# Review of a minibinder against Microcystis aeruginosa alkaline phosphatase

The target was alkaline phosphatase from Microcystis aeruginosa, in a sequence that may represent a single domain: MQLLSSFELLVQPIIPSNLAKMLQLESVDPLVLQSYFLILSNVSSESVTAILEFTADTGGNSTFKGSQDGNFKPVSAFLDLTAAMPLSEPNFEITTPSTAKAILALGAKSTATFLLQPDVIPVAKAIKDPQSRDLSFELRGAVEISVSRPQSLLVSPQTRGTFFKTASDTNMPLEVFAEQAYGLPTANSNFI

The site comprised a largely hydrophobic helix, neighbouring strands with aromatic and charged side chains, and the surrounding loops. All structures and outcomes here came from computer modelling, so every ranking is a prediction and not a measurement.

The starting design was a 64-residue minibinder: MTLLEFAQKLAAKYGMEAKQVEKGVFMVFDPEDYDPDADDDEFDHILVKFTKRGLYIIKIQVKQ

Co-folded model of the target and the binder:
Amino acid sequence: MQLLSSFELLVQPIIPSNLAKMLQLESVDPLVLQSYFLILSNVSSESVTAILEFTADTGGNSTFKGSQDGNFKPVSAFLDLTAAMPLSEPNFEITTPSTAKAILALGAKSTATFLLQPDVIPVAKAIKDPQSRDLSFELRGAVEISVSRPQSLLVSPQTRGTFFKTASDTNMPLEVFAEQAYGLPTANSNFI
Amino acid sequence: MTLLEFAQKLAAKYGMEAKQVEKGVFMVFDPEDYDPDADDDEFDHILVKFTKRGLYIIKIQVKQ
């Protein structure tokens, strides 16, 4: 295992709730869902297995249900080769209260995207109920990687955020008003 | 695991149920609110969609 990058997952209002109330901005205080996104390219002529290990170094003051059994409990993982597919045990596993592991199989000359995101159901509750907007989730730490064949993977870690407008009429589709993505520095080479 | 099985497991984590309404799109609801004979505006639910960017909320329905 070698260090790959940091990660940070968030579900929270852009403006802190107390400040939004003081400024009378609750109706225009969007919610952010921030995820970890990783592009992996197997540039070799053989299949490769990559293992990701996520270690949370903040014991996240999470209000999501299930967080008391582990910091990654309210988190889901996906791998997109031809279509985005959820990862389940043993390919995504909470290994300790502060660690999770993903196992990614990549065919020769293939590129996939890995996504780690907070669960969306608590996000919907936060948007629907103004008192639930004090509900927040944050989880941050380090990502380590290993590969079954050295010098086979080109990797590109990113943080991605989606900003949801809180609608005055909840019968309308939820509106994304902004998205951001930025690359994260790799701790070592981006070729592994 | 199928996408439906995953959506059901995810909903159950939060005390809810899920059913498929079209390919890749799932309705998530509290079973205490659900009436299979009711129109969509007669019970609370959310719609979620599997996309390349993740699982997104595409609608929040509040009972009228």

It met the target mainly through its first helix and fourth strand. Each variant was made from the running best and compared with it, and all changes were to the binder.

1. F50E and L55K together ranked far worse than the start. Binder Phe50, on the third strand, had rested against target Phe78, while Leu55, on the fourth, had touched target Val120 and made a backbone hydrogen bond to Gln117. The variant could not be placed reliably, but putting charges against this nonpolar patch was a likely cause.

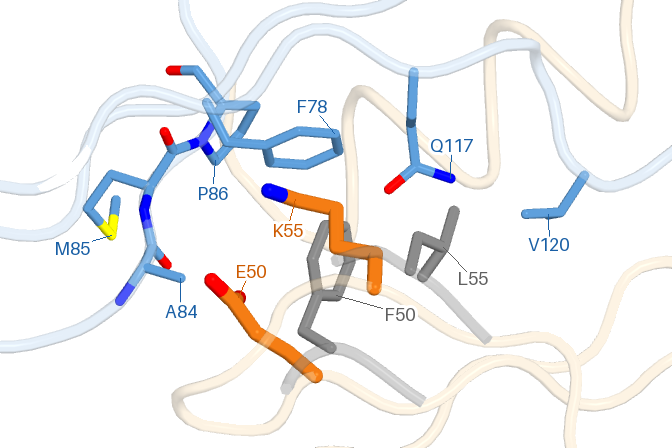
F50E and L55K overlaid on the earlier pose near target Phe78, Gln117 and Val120, with old side chains gray, new ones orange and target residues blue. These views use one predicted model apiece and draw its polar contacts as dashes; a bond that most other predictions lack is treated as absent in the text.

2. With L3F, L10H and K13A, all in the first helix, the design ranked far worse. Binder Phe3 reached more of the target loop around Pro86, but His10 only grazed target Asp119 and Ile121, where leucine had packed. Ala13 gave up lysine's salt bridge to target Asp119 and its hydrogen bond to the Lys73 backbone. These losses probably outweighed the added packing.

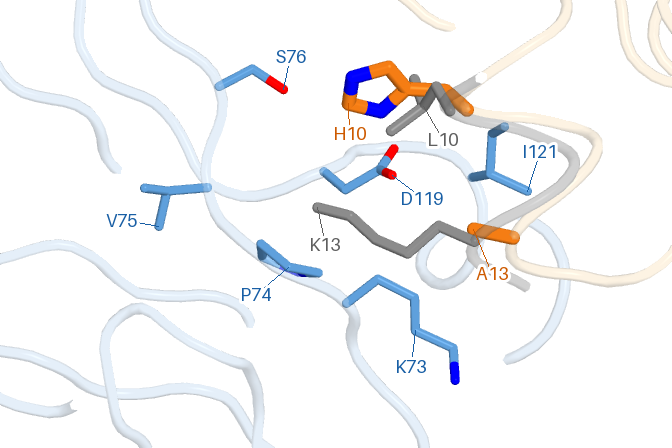
L10H and K13A beside target Lys73, Ser76, Asp119 and Ile121.

3. The variant carrying K13Q and Y14L ranked far worse. Binder Lys13 and Tyr14 had both bonded to target Asp119, with the tyrosine ring also lying against Ile121 and Pro122. No dependable pose emerged. Glutamine lacks the charge and leucine the hydroxyl, so the pair presumably left the target's carboxylate without its partners.

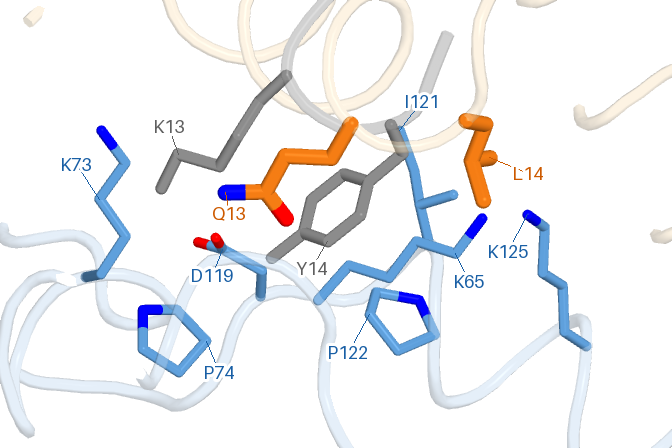
K13Q and Y14L overlaid on the earlier pose near target Lys73, Asp119, Ile121 and Pro122.

4. Pairing F50E with L55F gave a design that ranked worse. Binder Glu50 made no lasting contact. Phe55 took up packing against target Phe78, but lost leucine's contact with target Val120 and the backbone bond to Gln117. The milder decline than in variant 1 suggested that position 55 accepted a ring more readily than a positive charge.

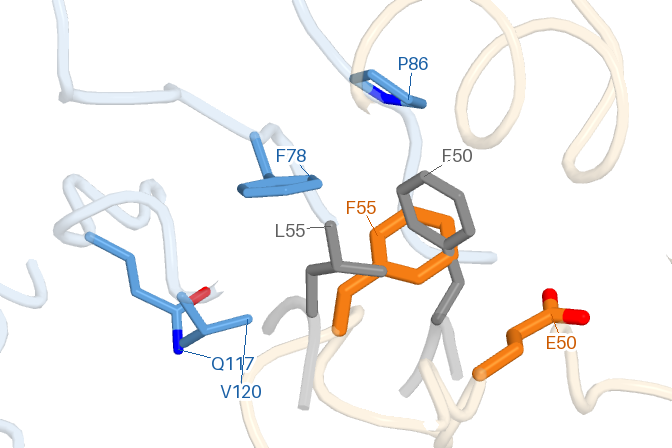
F50E and L55F among target Phe78, Pro86, Gln117 and Val120.

5. Y14F, Y56F and Q64V ranked worse as a set. Each removed a hydrogen bond to the target: Tyr14's to Asp119, Tyr56's to Thr162 and Gln64's to Asn171. Binder Phe14 kept the old ring contacts and Phe56 lay against target Leu33 and Thr162, so packing apparently did not compensate, although no single lost bond could be blamed.

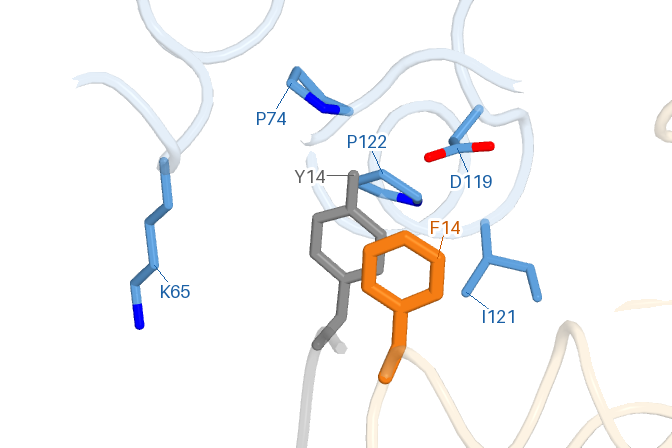
Y14F beside target Asp119, Ile121 and Pro122.

6. L3K with V62T ranked better and became the running best. In the binder's terminal loop, Thr62 kept valine's packing against target Lys128 and Thr170, and traded a backbone bond to Asn171 for a hydrogen bond to Thr170. Binder Lys3 left target Pro86 and only brushed Ala83 and Ala84. Adding a hydroxyl within valine's shape may have helped, but neither change was tested alone.

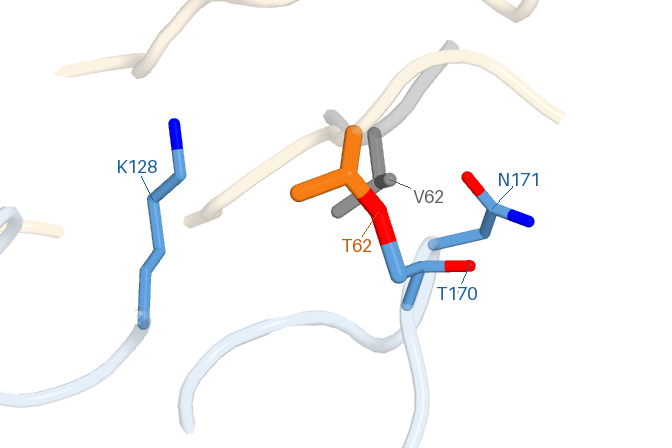
V62T beside target Lys128, Thr170 and Asn171.

7. The combination of L10I, L55E and I57K ranked worse. Binder Ile57 had sat among target Val120, Val123, Ala124 and Leu174, where lysine found no stable contact. Glu55 lost its packing against target Phe78 and Val120, and Ile10 lost target Ile121. The backbone bond between binder Ile58 and target Leu174 also disappeared, consistent with charges loosening the fourth strand from a hydrophobic surface.

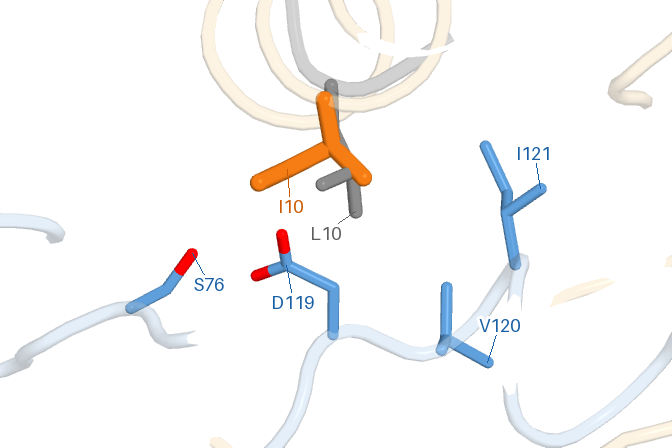
L10I near target Ser76, Asp119, Val120 and Ile121.

8. After Q61M, T62L and Q64M, the design ranked worse. Binder Met61 and Leu62 kept the earlier packing but lost the hydrogen bonds to target Asn171 and Thr170, while Met64 only skimmed that loop. Binder Ile58 also lost its backbone bond to target Leu174. Nonpolar side chains seemed to offer little to this polar edge.

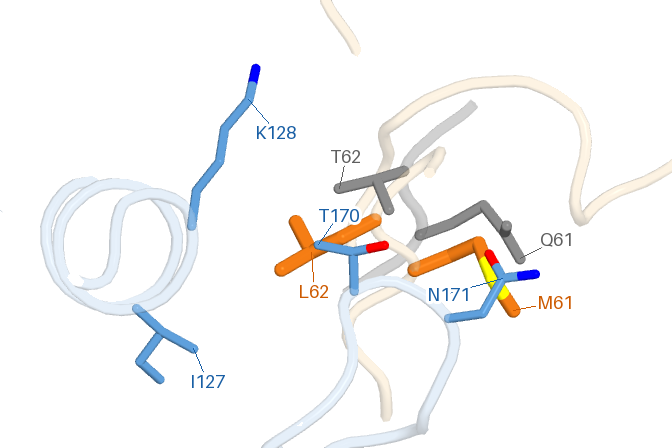
Q61M and T62L near target Ile127, Lys128, Thr170 and Asn171.

9. I57M and T62N ranked about the same as the running best and were not kept. Binder Met57 touched target Val120, Val123, Ala124 and Leu174 just as isoleucine had, suggesting that a flexible nonpolar chain of similar size could serve. Asn62 exchanged threonine's contacts for a backbone hydrogen bond to target Asn171.

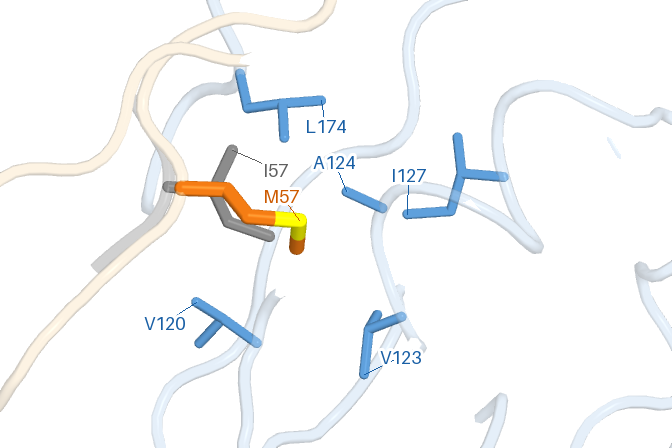
I57M among target Val120, Val123, Ala124, Ile127 and Leu174.

10. Y14L combined with I60Y ranked far worse. Binder Tyr14 had bonded to target Asp119, and Ile60 had fitted against Ala124, Ile127 and Lys128 on the target helix. Without a trustworthy pose, the new contacts were unknown. Losing the tyrosine at 14, as in variant 3, or crowding the helix with a ring at 60 could have been responsible.

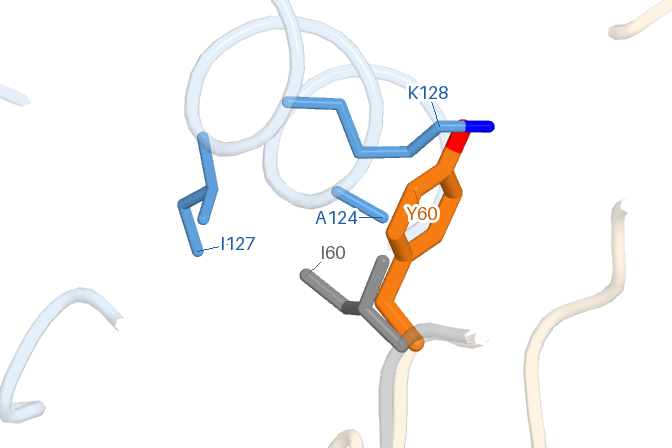
I60Y overlaid on the earlier pose beside target Ala124, Ile127 and Lys128.

11. The variant with L10I and L55F ranked worse. Binder Ile10 held target Ile121 but lost Asp119, while Phe55 retained target Phe78 and the backbone bond to Gln117 but lost Val120. Both replacements were hydrophobic, which suggested that leucine's shape mattered at one or both positions.

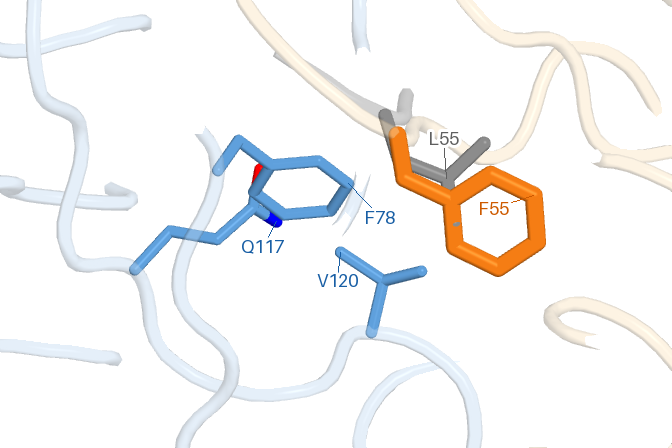
L55F beside target Phe78, Gln117 and Val120.

12. Introducing L55Y and I60M made the design rank worse. Binder Tyr55 preserved leucine's contacts and added packing against target Gln117. Met60 moved off target Ala124 and reached Leu174, and binder Ile46 lost target Ile121. A poorer fit along the target helix was possible, but these mixed shifts gave no clear explanation.

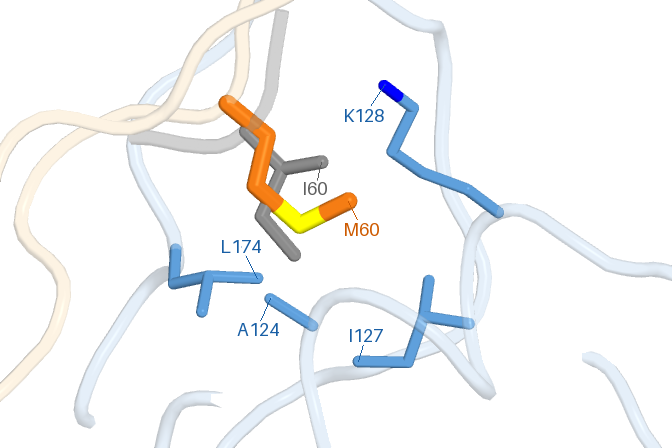
I60M beside target Ala124, Ile127, Lys128 and Leu174.

13. K3R, L10V and I57F together ranked worse. Binder Arg3 gained a hydrogen bond to the backbone of target Ala84, and Phe57 extended isoleucine's packing to target Ile127 and Phe164. However, both the shorter Val10 and binder Ile46 lost target Ile121. Uncovering that residue, or accommodating the larger ring, may have cost more than the new contacts returned.

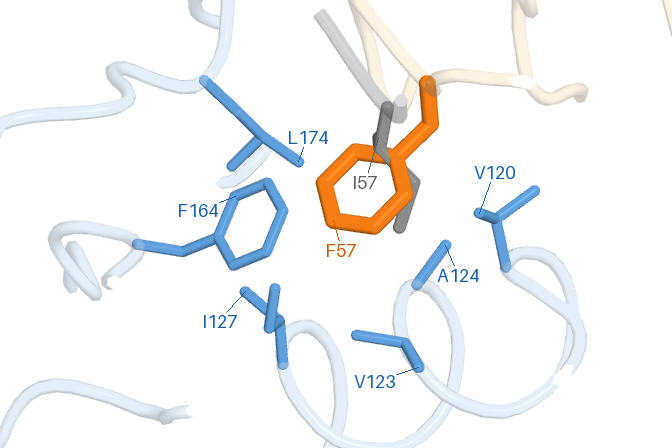
I57F among target Val120, Val123, Ala124, Ile127, Phe164 and Leu174.

14. With R53K and I57D, the variant ranked worse. In the binder loop before the fourth strand, Lys53 kept the salt bridge to target Glu179, though not arginine's packing. Asp57 lost all of isoleucine's hydrophobic contacts, and binder Leu55 lost its backbone bond to target Gln117. As in variant 7, a charge at 57 appeared ill suited to its nonpolar surroundings.

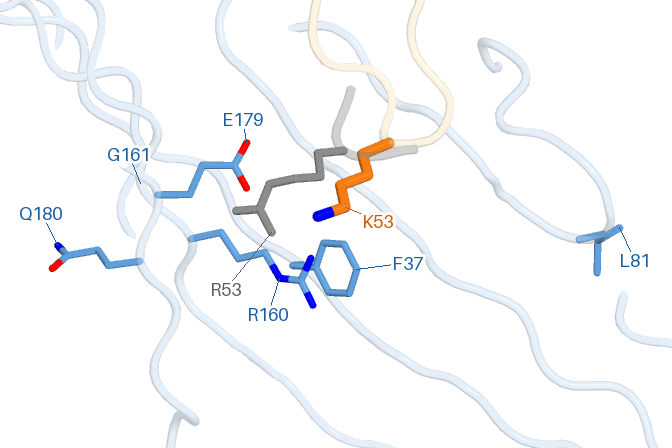
R53K near target Phe37, Arg160 and Glu179.

15. K23D, V28A and K59G ranked better, and all were carried forward. Binder loop position 23 had no persistent target contact before or after. Ala28, on the second strand, only grazed target Ile121, where valine had packed, and Gly59 gave up lysine's packing against target Asn171 and Pro173. These reduced contacts did not account for the improvement.

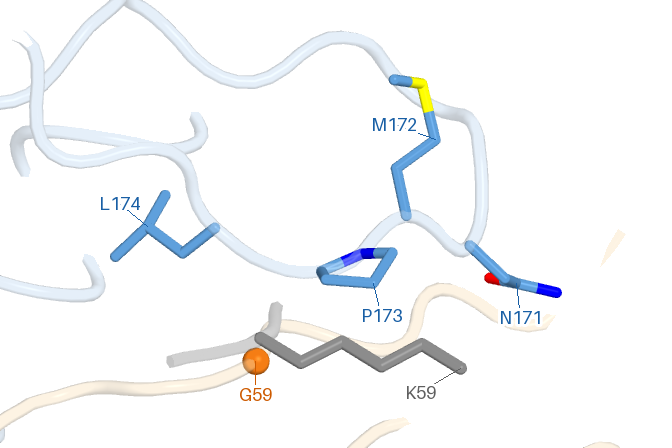
K59G beside target Asn171, Met172, Pro173 and Leu174.

16. Adding A7M and Y56Q produced a design that ranked better and became the running best. Binder position 7, in the first helix, still made no steady target contact, and Gln56 lost the hydrogen bond that tyrosine had by then formed with target Glu179. Binder Lys52 gained packing against target Asp80, so the benefit may have been indirect, but its source remained unclear.

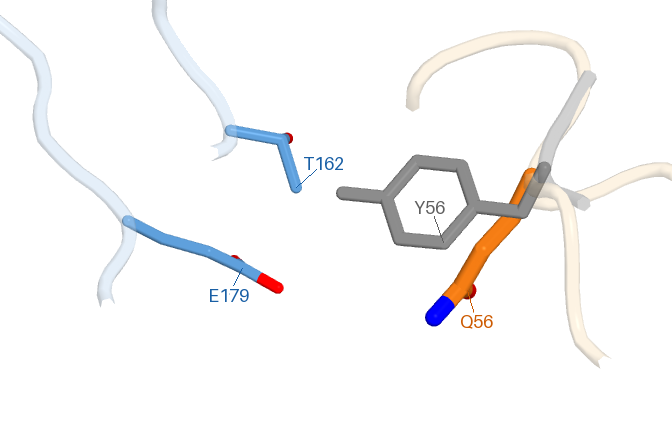
Y56Q near target Thr162 and Glu179.

17. K13V and L55D ranked far worse. Binder Val13 lost the links to target Asp119 and Lys73, while Asp55 left target Phe78, Val120 and Gln117 for Phe37. The binder shifted as a whole, with Phe50, Lys52 and Ile57 each losing packing. Removing a salt bridge while charging a hydrophobic position probably undermined the original placement.

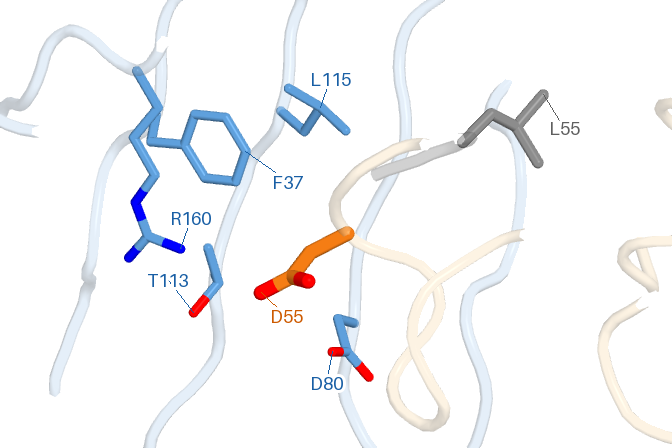
L55D near target Phe37, Asp80, Leu115 and Arg160, with the old binder overlaid on the new pose.

18. The variant with R53K, L55Y and I60V ranked worse. Binder Lys53 stayed near the like charge of target Arg160 but lost arginine's packing there. Tyr55 retained leucine's contacts, and the smaller Val60 exchanged target Ile127 for Leu174. Elsewhere, binder Ile46 and Val48 gained packing while Phe50 and Lys52 lost some, leaving no obvious single cause.

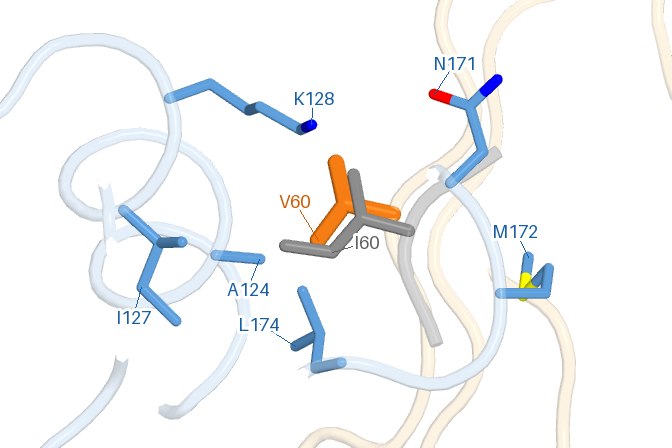
I60V near target Ala124, Ile127, Lys128, Asn171 and Leu174.

The best design overall was variant 16, which carried L3K, A7M, K23D, V28A, Y56Q, K59G and V62T. It ranked far better than the start, and its interface was predicted with confidence.

Its sequence was: MTKLEFMQKLAAKYGMEAKQVEDGVFMAFDPEDYDPDADDDEFDHILVKFTKRGLQIIGIQTKQ

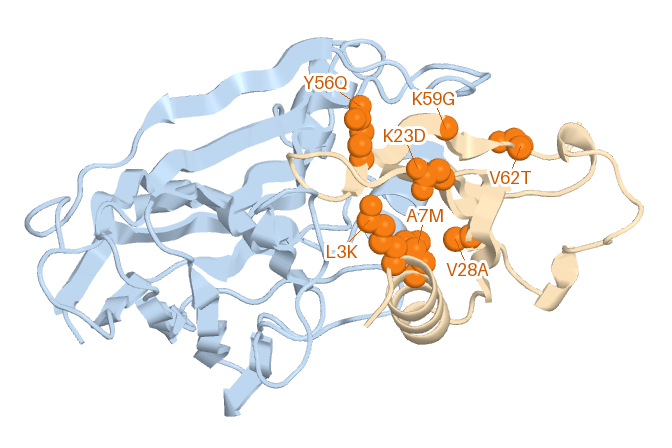
The final complex, with the target pale blue, the binder pale orange and side chains that differ from the start as orange spheres.

The predictions favored an aliphatic face on the binder's fourth strand: Leu55 against target Phe78 and Val120, Ile57 among target Val120, Val123, Ala124 and Leu174, and Ile60 against target Ala124, Ile127 and Lys128. Methionine appeared tolerable at 57. The backbone of binder residues 55, 58 and 60 bonded to target Gln117, Leu174 and Asn171, respectively. They also favored keeping Leu10, a positive Lys13 and the hydroxyl-bearing ring of Tyr14 around target Asp119, with the leucine and tyrosine covering Ile121. Binder Phe6 and Phe50 covered target Phe78 and Pro86, and binder Asp44 paired with target Lys128, though positions 6 and 44 were never varied.

The gains all came from outside this core. The predictions disfavored variants with charges at binder positions 50, 55 or 57, aromatic rings at 55, 57 or 60, replacements of Leu10, Lys13, Tyr14, Arg53 or Ile60, or a more hydrophobic tail. Because changes always came in groups, these preferences were inferred from recurring patterns. Overall, the models favored preserving the close-fitting nonpolar side chains and the bonds to target Asp119 over adding bulk to reach more of the surface.